Antibody substitutions against an actinomycete carrier domain-containing protein

The starting design was an antibody Fv that sat with both its heavy chain (HC) and light chain (LC) against a patch of helices and loops on a carrier domain-containing protein from Actinomycetes. All structures and outcomes here were computed, and none was checked by experiment.

Target sequence: MSTQQSIIDHIAEAWLDGDADGLDAQVPLAELNIVDSAEIFSLVHYLQDRFRITVPLREIAPANFRDVEAIAALVERLRGEKEGAR

Starting design: VH: EVQLVESGGGLVQPGRSLRLSCTASGFTLSDYWMSWVRQAPGKGLEWVAEILNKALNYHTEYAESVKGRFTISRDDSKSIVYLQMNSLRTEDTALYYCTRDGVTEDEDYGYKPTGMDVWGKGTTVTVSS VL: DIQMTQSPSSVSASVGDRVTITCRASQSISSYLNWYQQKPGKAPKLLIYAASTLQSGVPSRFSGSGSGTDFTLTISSLQPEDFASYFCQQEYSSTSTFGGGTKVEME

Predicted structure:
């Protein structure tokens, strides 16, 4: 399962009653009230557990969480930094 | 003129409480993360607490040394940041600075890591029996 | 917490000297490292953020370098107004921490 698809499935389960219809990687999550500021830290907890990464507080920003495409890009960047660090 | 002004410091006995205020002017407080940093006499800087803006649900973080005793809060409509300090100890004696931490709005839709670019002059808290 | 070890704790220098201050993090902090200057009786002043980006209004004789765990602040030619204390700060983790400081004083 791709990083994007895993995130889509989680968002649908957590906030859309399991209904992923109409949710693709470019849907603007905050602008459409799918994931708002109150829920962002719950999503961060999921990302850290699912992808075995640490999300620095300074990365928890609107641009990184605007849509699933942005979230997945953040996840992949942080996985690469973890793998590159010794 | 961008300015932060701290107030509310003073001399208190251990175990007592004190509330610090930080009044912001010359910028839109609601755009910024805000922090408190303290400096004991003759010592270095110690970060105390941080509060994010409304975009991140006013999330707060605390240094371990103050967690459970201090509470940071903000009232964006009044342009004020607060630090409620309960169960004060002698090791809390310091000059307390209010700081403007980075901004969450930029052209690229992200947090702009600009460091603590505005500091107040600080307010002194002395905890002594 | 991420421990920030700053060295040296003090340095005696003359105007015109090149001064190098180092900061080491106990774990990788990527480039989330800031430098501050503090003169006696004054609030700290931001010099450099994101390890190497000069804050607006800071003279070009100040430079920062490094990523990961090892960081350096360099003053290429010390000026009389540069005698001060300098602090590094990490902003990687949720609990920010400062280095212990370096006092740059007149020889």
């Amino acid at each position: 399962m791709s990083t994007q698809q895993s995130i889509i499935d989680h968002i649908a389960e957590a906030w859309l009653d399991g209904d992923a219809d109409g949710l693709d990687a470019q849907v603007p999550l905050a602008e459409l009230n799918i994931v708002d500021s109150a829920e962002i830290f719950s999503l961060v907890h999921y990302l850290q557990d699912r992808f075995r990464i640490t999300v620095p507080l300074r990365e928890i920003a609107p641009a990184n969480f605007r849509d699933v495409e942005a979230i997945a890009a953040l996840v992949e960047r942080l996985r690469g930094e973890k793998e590159g660090a010794r | 003129e961008v300015q932060l002004v701290e107030s509310g410091g003073g001399l208190v006995q251990p175990g007592r409480s004190l509330r610090l205020s930080c009044t912001a002017s010359g910028f839109t407080l609601s755009d910024y993360w805000m922090s408190w940093v303290r400096q004991a006499p003759g010592k270095g800087l110690e970060w105390v607490a941080e509060i994010l803006n409304k975009a991140l649900n006013y999330h707060t973080e605390y240094a371990e040394s103050v967690k459970g005793r201090f509470t940071i809060s903000r009232d964006d409509s009044k342009s004020i940041v607060y630090l409620q300090m309960n169960s004060l100890r002698t090791e809390d004696t310091a000059l307390y600075y209010c700081t403007r931490d980075g901004v969450t709005e930029d052209e690229d839709y992200g947090y702009k890591p600009t460091g603590m670019d505005v500091w107040g002059k600080g307010t002194t808290v002395t905890v002594s029996s | 917490d991420i421990q920030m070890t700053q060295s040296p704790s003090s340095v005696s220098a003359s105007v015109g000297d090149r001064v190098t201050i180092t900061c080491r993090a106990s774990q990788s902090i990527s480039s989330y490292l800031n430098w501050y200057q503090q003169k006696p009786g004054k609030a700290p002043k931001l010099l450099i953020y994101a390890a190497s980006t000069l804050q607006s209004g800071v003279p070009s004789r100040f430079s920062g370098s490094g990523s990961g765990t090892d960081f350096t602040l360099t003053i290429s030619s010390l000026q009389p107004e540069d005698f001060a204390s300098y602090f590094c700060q990490q902003e990687y983790s949720s609990t920010s921490t400062f280095g212990g400081g370096t006092k740059v004083e007149m020889e």

Numbering is sequential along each chain, with no antibody scheme, and antibody residues carry HC or LC. Target Arg58 lay at the center of the site, salt-bridged to HC Glu50, HC Asp101 and LC Glu91 and flanked by HC Trp33, HC Tyr111 and LC Tyr32. Its neighbor Leu57 rested against HC Trp33, HC Leu52 and LC Ser94. LC Tyr92 covered target Pro56, and LC Tyr32 hydrogen-bonded to target Glu59. Farther out, CDR-H2 met target Ser37, Ala38, Ile40, Phe41 and Ile60, while HC Tyr109 reached target Ala63.

The first mutant, LC Ser96Tyr in CDR-L3, was predicted to stabilize the complex. The serine had made no consistent contact, whereas the tyrosine just reached target Leu57 and Arg58. HC Leu52 and HC Leu56 settled onto target Phe41, although the HC Glu50 salt bridge was lost, as was the packing of HC Leu56 on target Ile60 and of LC Tyr32 on target Arg58. The ring may have filled spare room and adjusted the overall fit. This mutant became the incumbent, the design on which further substitutions were made.

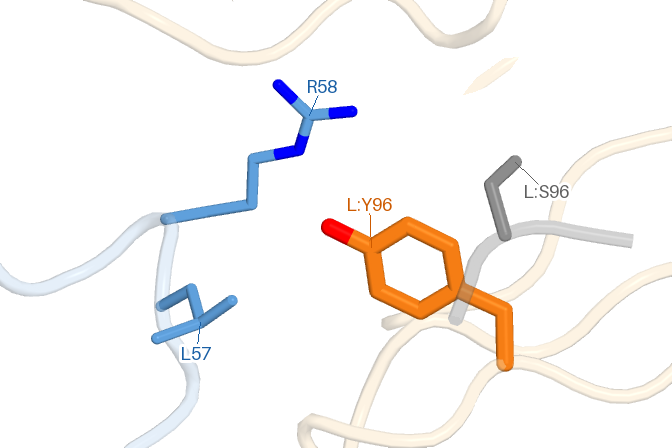
LC Ser96Tyr beside target Leu57 and Arg58, with the old side chain in gray, the new one in orange and target residues in blue. Only one of the repeated predictions is pictured each time, with dashes for its possible hydrogen bonds; the text follows the consensus of the predictions, so the two can differ.

LC Ser93Gly, in the same loop, destabilized the predicted complex relative to the incumbent. Either residue only grazed target Thr54. LC Tyr32 regained target Arg58, but LC Ser94 left target Leu57, and CDR-H2 lost some packing on target Phe41 and Ser37. Glycine may have loosened a loop that positioned other contacts.

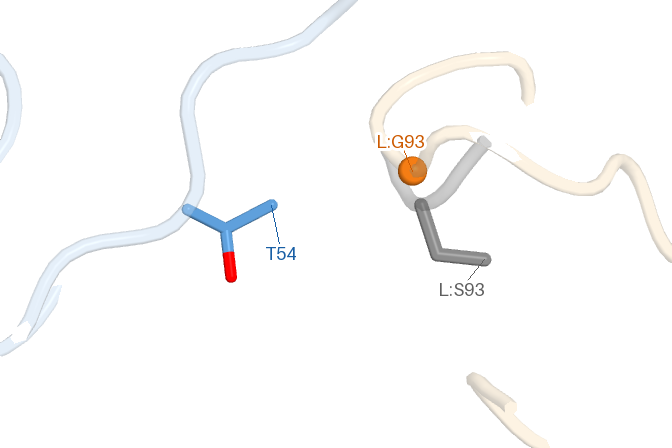
LC Ser93Gly next to target Thr54.

Pairing HC Leu52Arg in CDR-H2 with HC Pro113Ala in CDR-H3 was predicted to destabilize the complex severely. The leucine had lain against target Phe41 and the proline against target Arg58, and the mutant could not be placed reliably. A charge beside a hydrophobic patch and the loss of a rigid ring were both plausible causes, and the pair did not separate them.

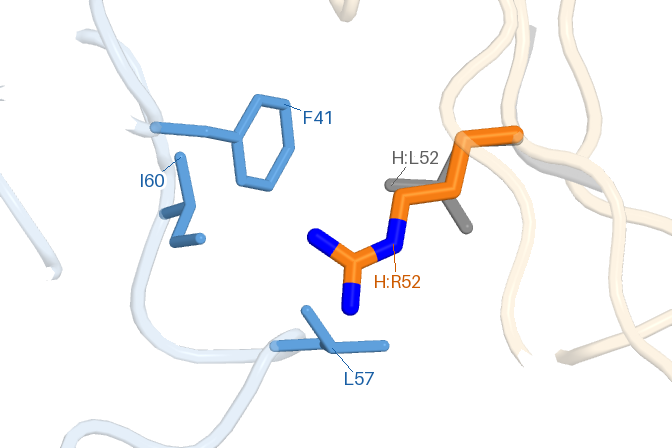
HC Leu52Arg, with the mutant overlaid on the earlier pose, near target Phe41, Leu57 and Ile60.

With LC Tyr32Trp in CDR-L1, the prediction was a less stable complex. The tyrosine had packed against target Pro56 and Glu59 and hydrogen-bonded to the latter. No dependable pose emerged for tryptophan, which lacks the hydroxyl and may have been too broad for the space.

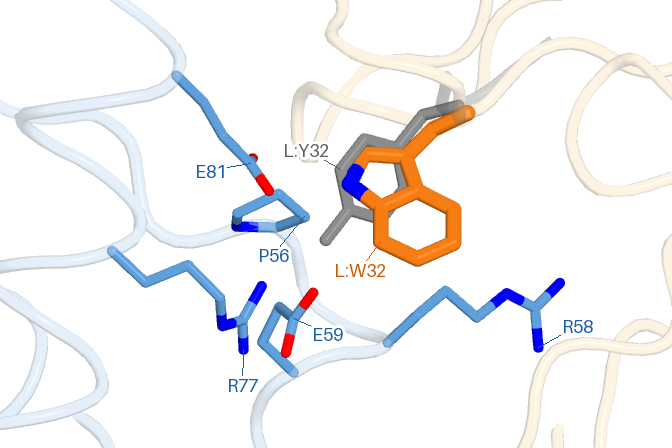
LC Tyr32Trp superimposed on the earlier pose, with target Pro56, Arg58, Glu59, Arg77 and Glu81.

LC Tyr32His was also predicted to be destabilizing. Histidine lay against target Pro56 and Arg58 but made no hydrogen bond to Glu59. The antibody moved, bringing HC Tyr109 onto target Ile60, Ala61 and Pro62 while parting HC Trp33 from target Arg58, HC Asn57 from target Ser37 and LC Ser30 from target Glu81. Both replacements suggested that tyrosine's reach and hydroxyl mattered beyond simply having an aromatic ring.

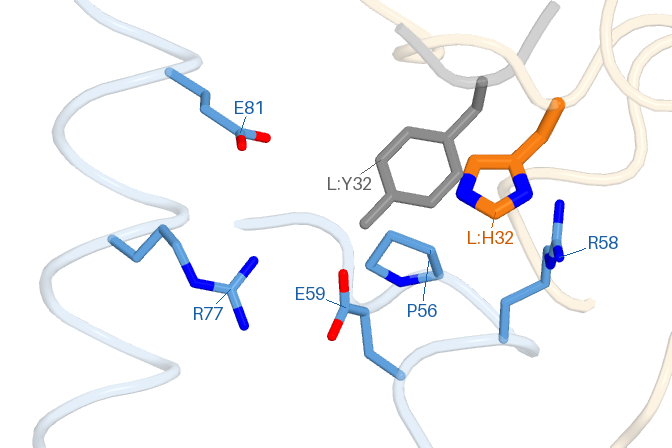
LC Tyr32His among target Pro56, Arg58, Glu59, Arg77 and Glu81.

HC Asp101Glu in CDR-H3 left the predicted stability essentially unchanged. Both acids formed the salt bridge to target Arg58, so the site apparently accommodated an extra methylene. The incumbent kept its aspartate.

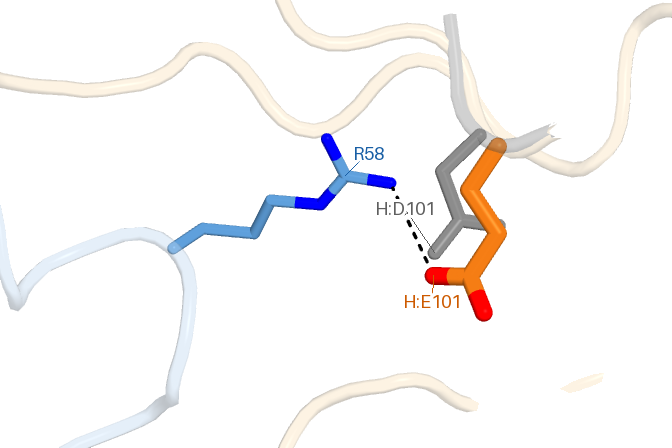
HC Asp101Glu with target Arg58.

LC Glu91Val in CDR-L3 stabilized the modelled complex. Valine kept the packing against target Arg58 and gave up the salt bridge. Burying a carboxylate costs it its hydration, and with HC Asp101 already paired to the arginine, a second acid may not have repaid that cost. The valine was carried forward alongside LC Tyr96.

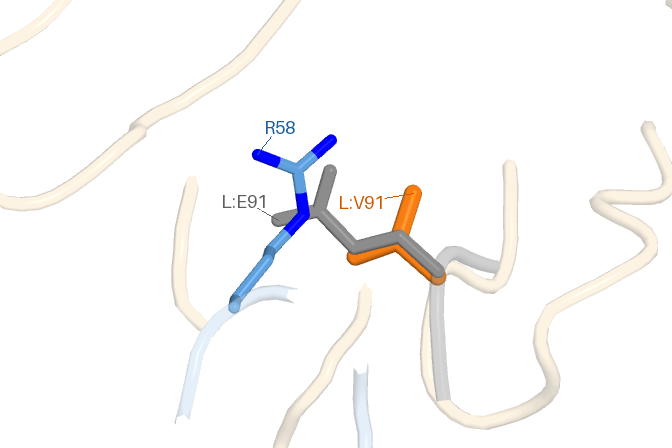
LC Glu91Val beside target Arg58.

A large destabilization was predicted for HC Leu52Ile. In this incumbent the leucine only brushed target Phe41 and Leu57. Isoleucine packed against Leu57, and target Arg58 gained hydrogen bonds with the HC Asp101 backbone and with HC Tyr111, which also packed against it. These added contacts did not explain the result, though branching close to the backbone may have suited CDR-H2 poorly.

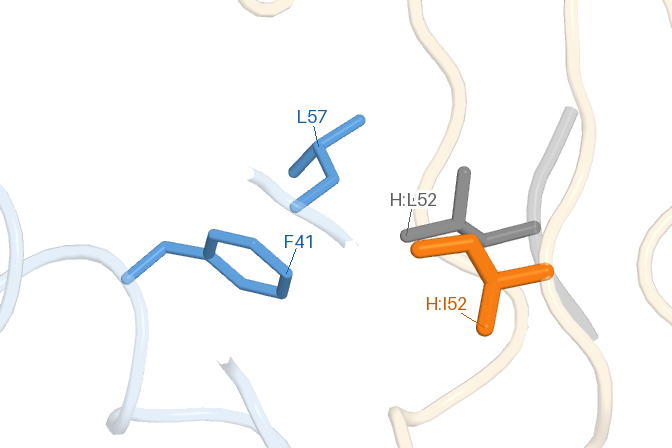
HC Leu52Ile near target Phe41 and Leu57.

LC Tyr96Trp was computed to destabilize the complex markedly. Tryptophan pressed against target Arg58, where tyrosine had only skimmed that residue and Leu57, so the contacts offered no clear cause. Since tyrosine had also outperformed serine, the position may have had room for a single ring but not comfortably for an indole.

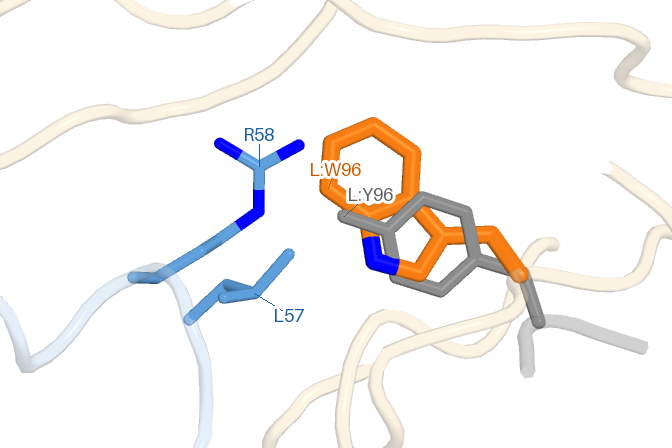
LC Tyr96Trp with target Leu57 and Arg58.

For HC His59Met in CDR-H2, predicted stability fell sharply. The histidine had rested on target Phe41, and the mutant yielded no trustworthy pose. A flexible thioether was perhaps a poor substitute for a flat, polar ring against that phenylalanine.

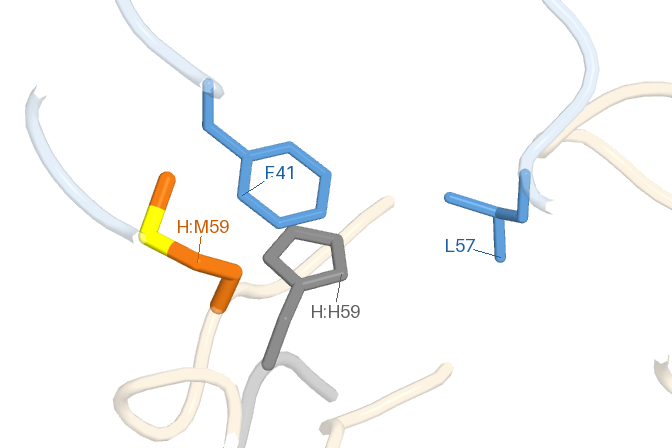
HC His59Met near target Phe41 and Leu57.

HC Lys112Gln in CDR-H3 and LC Tyr92Phe in CDR-L3 were together predicted to stabilize the complex. The lysine had had no lasting partner on the target, whereas glutamine hydrogen-bonded to the backbone of target Arg58. Phenylalanine retained tyrosine's packing on target Thr54 and Pro56. New packing also appeared between HC Leu52 and target Leu57, HC Tyr109 and target Asn64, and LC Tyr32 and target Arg58. A neutral amide near the arginine and a less polar ring on the proline could each have helped, but this mutant alone could not apportion the gain. Both entered the incumbent.

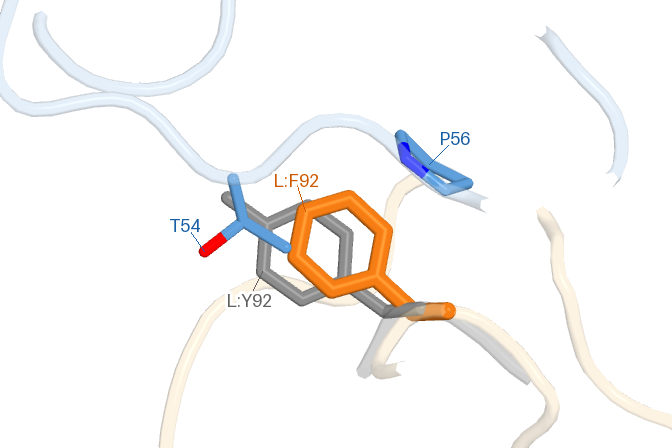
LC Tyr92Phe beside target Thr54 and Pro56.

HC Asn57Ser in CDR-H2 made no appreciable difference to predicted stability. Asparagine had packed against target Ser37 and Ala38. Serine still touched Ala38 and hydrogen-bonded to its backbone and to Ser37. At this edge of the site the new bonds may merely have replaced bonds to water, and the asparagine stayed.

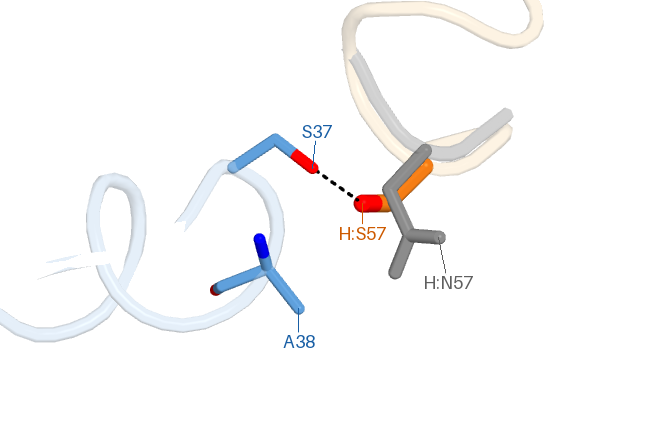
HC Asn57Ser with target Ser37 and Ala38.

HC Pro113Ser strongly destabilized the computed complex. Serine preserved the contact with target Arg58 and added a hydrogen bond to it, and HC Tyr111 picked up target Ala61. However, HC Leu52 came off target Leu57, and HC Tyr109 lost its packing on target Asn64. Proline probably held CDR-H3 in a shape worth more than the added bond, a reading consistent with the earlier double mutant that put alanine here.

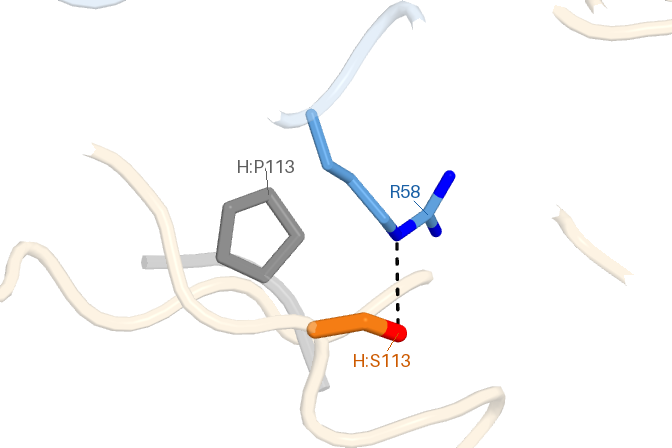
HC Pro113Ser at target Arg58, with the previous antibody overlaid on the new pose.

The reversion LC Phe92Tyr was predicted to destabilize the complex. Both rings covered target Thr54 and Pro56, but with the hydroxyl restored, HC Leu52 lost target Leu57. Because HC Gln112 was still present, this comparison showed that phenylalanine made a contribution of its own, perhaps because a hydroxyl was awkward to accommodate there. The glutamine's separate share remained unknown.

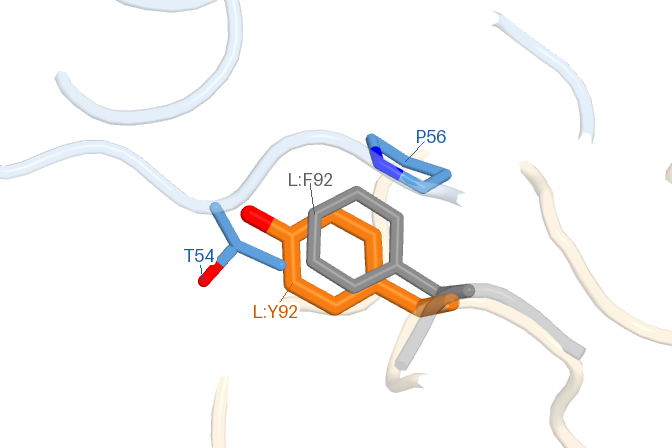
LC Phe92Tyr next to target Thr54 and Pro56.

HC Trp33Glu in CDR-H1 brought a steep drop in predicted stability. The indole had spanned target Leu57 and Arg58, and without it the antibody's placement was uncertain. Although an acid might seem a natural partner for arginine, it presumably could not replace a broad surface that served both the leucine and the arginine.

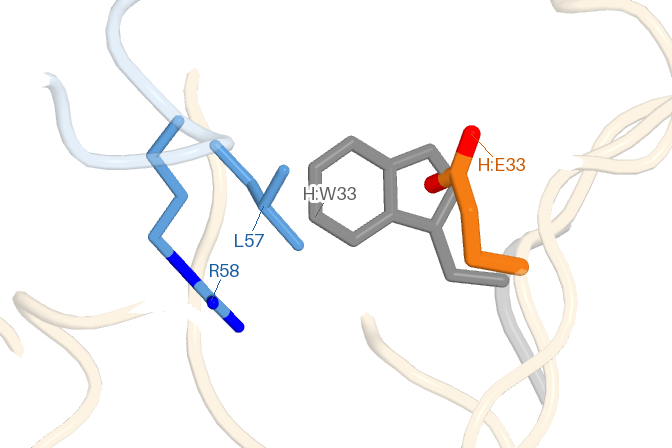
HC Trp33Glu superimposed on the earlier pose, with target Leu57 and Arg58.

The combination of HC Tyr109Trp in CDR-H3 and LC Phe92Leu was predicted to be highly destabilizing. The tyrosine had packed on target Ala63 and Asn64 and hydrogen-bonded to Asn64, while tryptophan lay on target Ala61 instead. Leucine held target Thr54 but no longer covered Pro56. The center suffered too, as HC Leu52 left target Leu57, and target Arg58 lost both its packing with LC Tyr32 and a hydrogen bond that LC Tyr96 made in the incumbent. Either substitution could have been responsible.

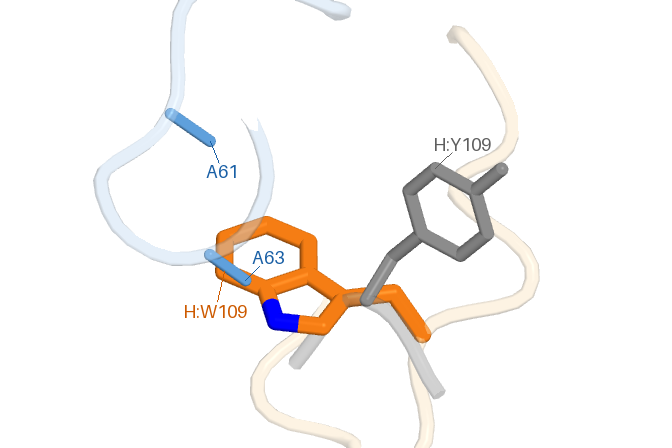
HC Tyr109Trp near target Ala61 and Ala63, with the previous antibody overlaid on the new pose.

When LC Phe92Ser was joined with LC Ser94Lys, the modelled complex was greatly destabilized. These CDR-L3 positions had covered target Thr54, Pro56 and Leu57, and the mutant had no well-defined pose. Removing the ring from the proline, putting a long charged side chain beside the leucine, or both may have spoiled this largely nonpolar contact.

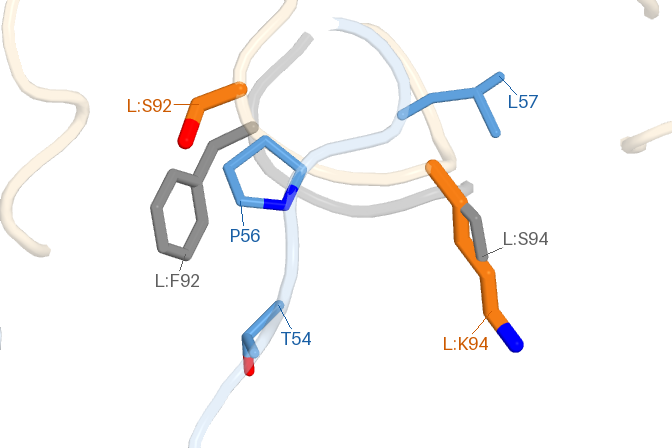
LC Phe92Ser and LC Ser94Lys with target Thr54, Pro56 and Leu57.

LC Ser30Asp with LC Tyr32Lys, both in CDR-L1, was predicted to destabilize the complex substantially. The serine had been in glancing contact with target Glu81, whereas aspartate formed a salt bridge to target Arg58 in a shifted pose. Lysine kept none of tyrosine's contacts with target Pro56, Arg58 and Glu59. HC Glu61 found target His45, and HC Tyr111 made a main-chain hydrogen bond with target Leu57, but HC Trp33, HC Leu52 and HC Asn57 lost target Arg58, Leu57 and Ser37, respectively. The result agreed with the other replacements of LC Tyr32, although the aspartate could have contributed.

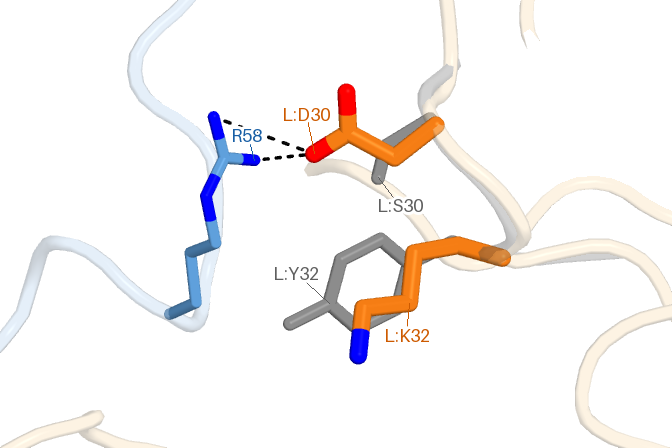
LC Tyr32Lys and LC Ser30Asp with target Arg58, the previous antibody overlaid on the new pose.

The best design overall carried LC Ser96Tyr, LC Glu91Val, LC Tyr92Phe and HC Lys112Gln. It was predicted to form a far more stable complex than the starting design, and its interface was modelled with moderate confidence.

Final design: VH: EVQLVESGGGLVQPGRSLRLSCTASGFTLSDYWMSWVRQAPGKGLEWVAEILNKALNYHTEYAESVKGRFTISRDDSKSIVYLQMNSLRTEDTALYYCTRDGVTEDEDYGYQPTGMDVWGKGTTVTVSS VL: DIQMTQSPSSVSASVGDRVTITCRASQSISSYLNWYQQKPGKAPKLLIYAASTLQSGVPSRFSGSGSGTDFTLTISSLQPEDFASYFCQQVFSSTYTFGGGTKVEME

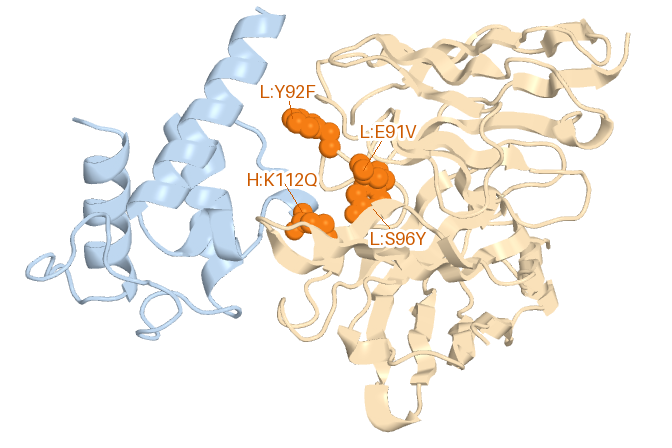
The whole final complex, with the target in pale blue, the antibody in pale orange and side chains that differ from the start as orange spheres.

For this target, the predictions favored a binder that enclosed target Arg58 with one acid and otherwise neutral groups. Aspartate or glutamate served at HC 101, while HC Trp33, HC Pro113, LC Tyr32 and LC Val91 supplied the packing. LC Tyr96 and the backbone of HC Thr114 hydrogen-bonded to the arginine, and HC Gln112 reached its main chain. Around that center, the preferred side chains were phenylalanine at LC 92 over target Thr54 and Pro56, tyrosine at LC 32 for target Glu59, leucine at HC 52 against target Phe41 and Leu57, and histidine at HC 59 on target Phe41. HC 57 accepted either asparagine or serine. LC Ser94 on target Leu57 and HC Tyr109 on target Ala63 and Asn64 were retained, though neither was varied alone.

The predictions disfavored charged replacements for the residues packing on target Pro56, Leu57 and Phe41, tryptophan in place of LC Tyr32 or LC Tyr96, isoleucine at HC 52, and substitutions likely to loosen the loops at HC 113 or LC 93. Extra hydrogen bonds and salt bridges were no assurance of predicted stability, which appeared to depend more on preserving the fit around target Pro56, Leu57 and Arg58.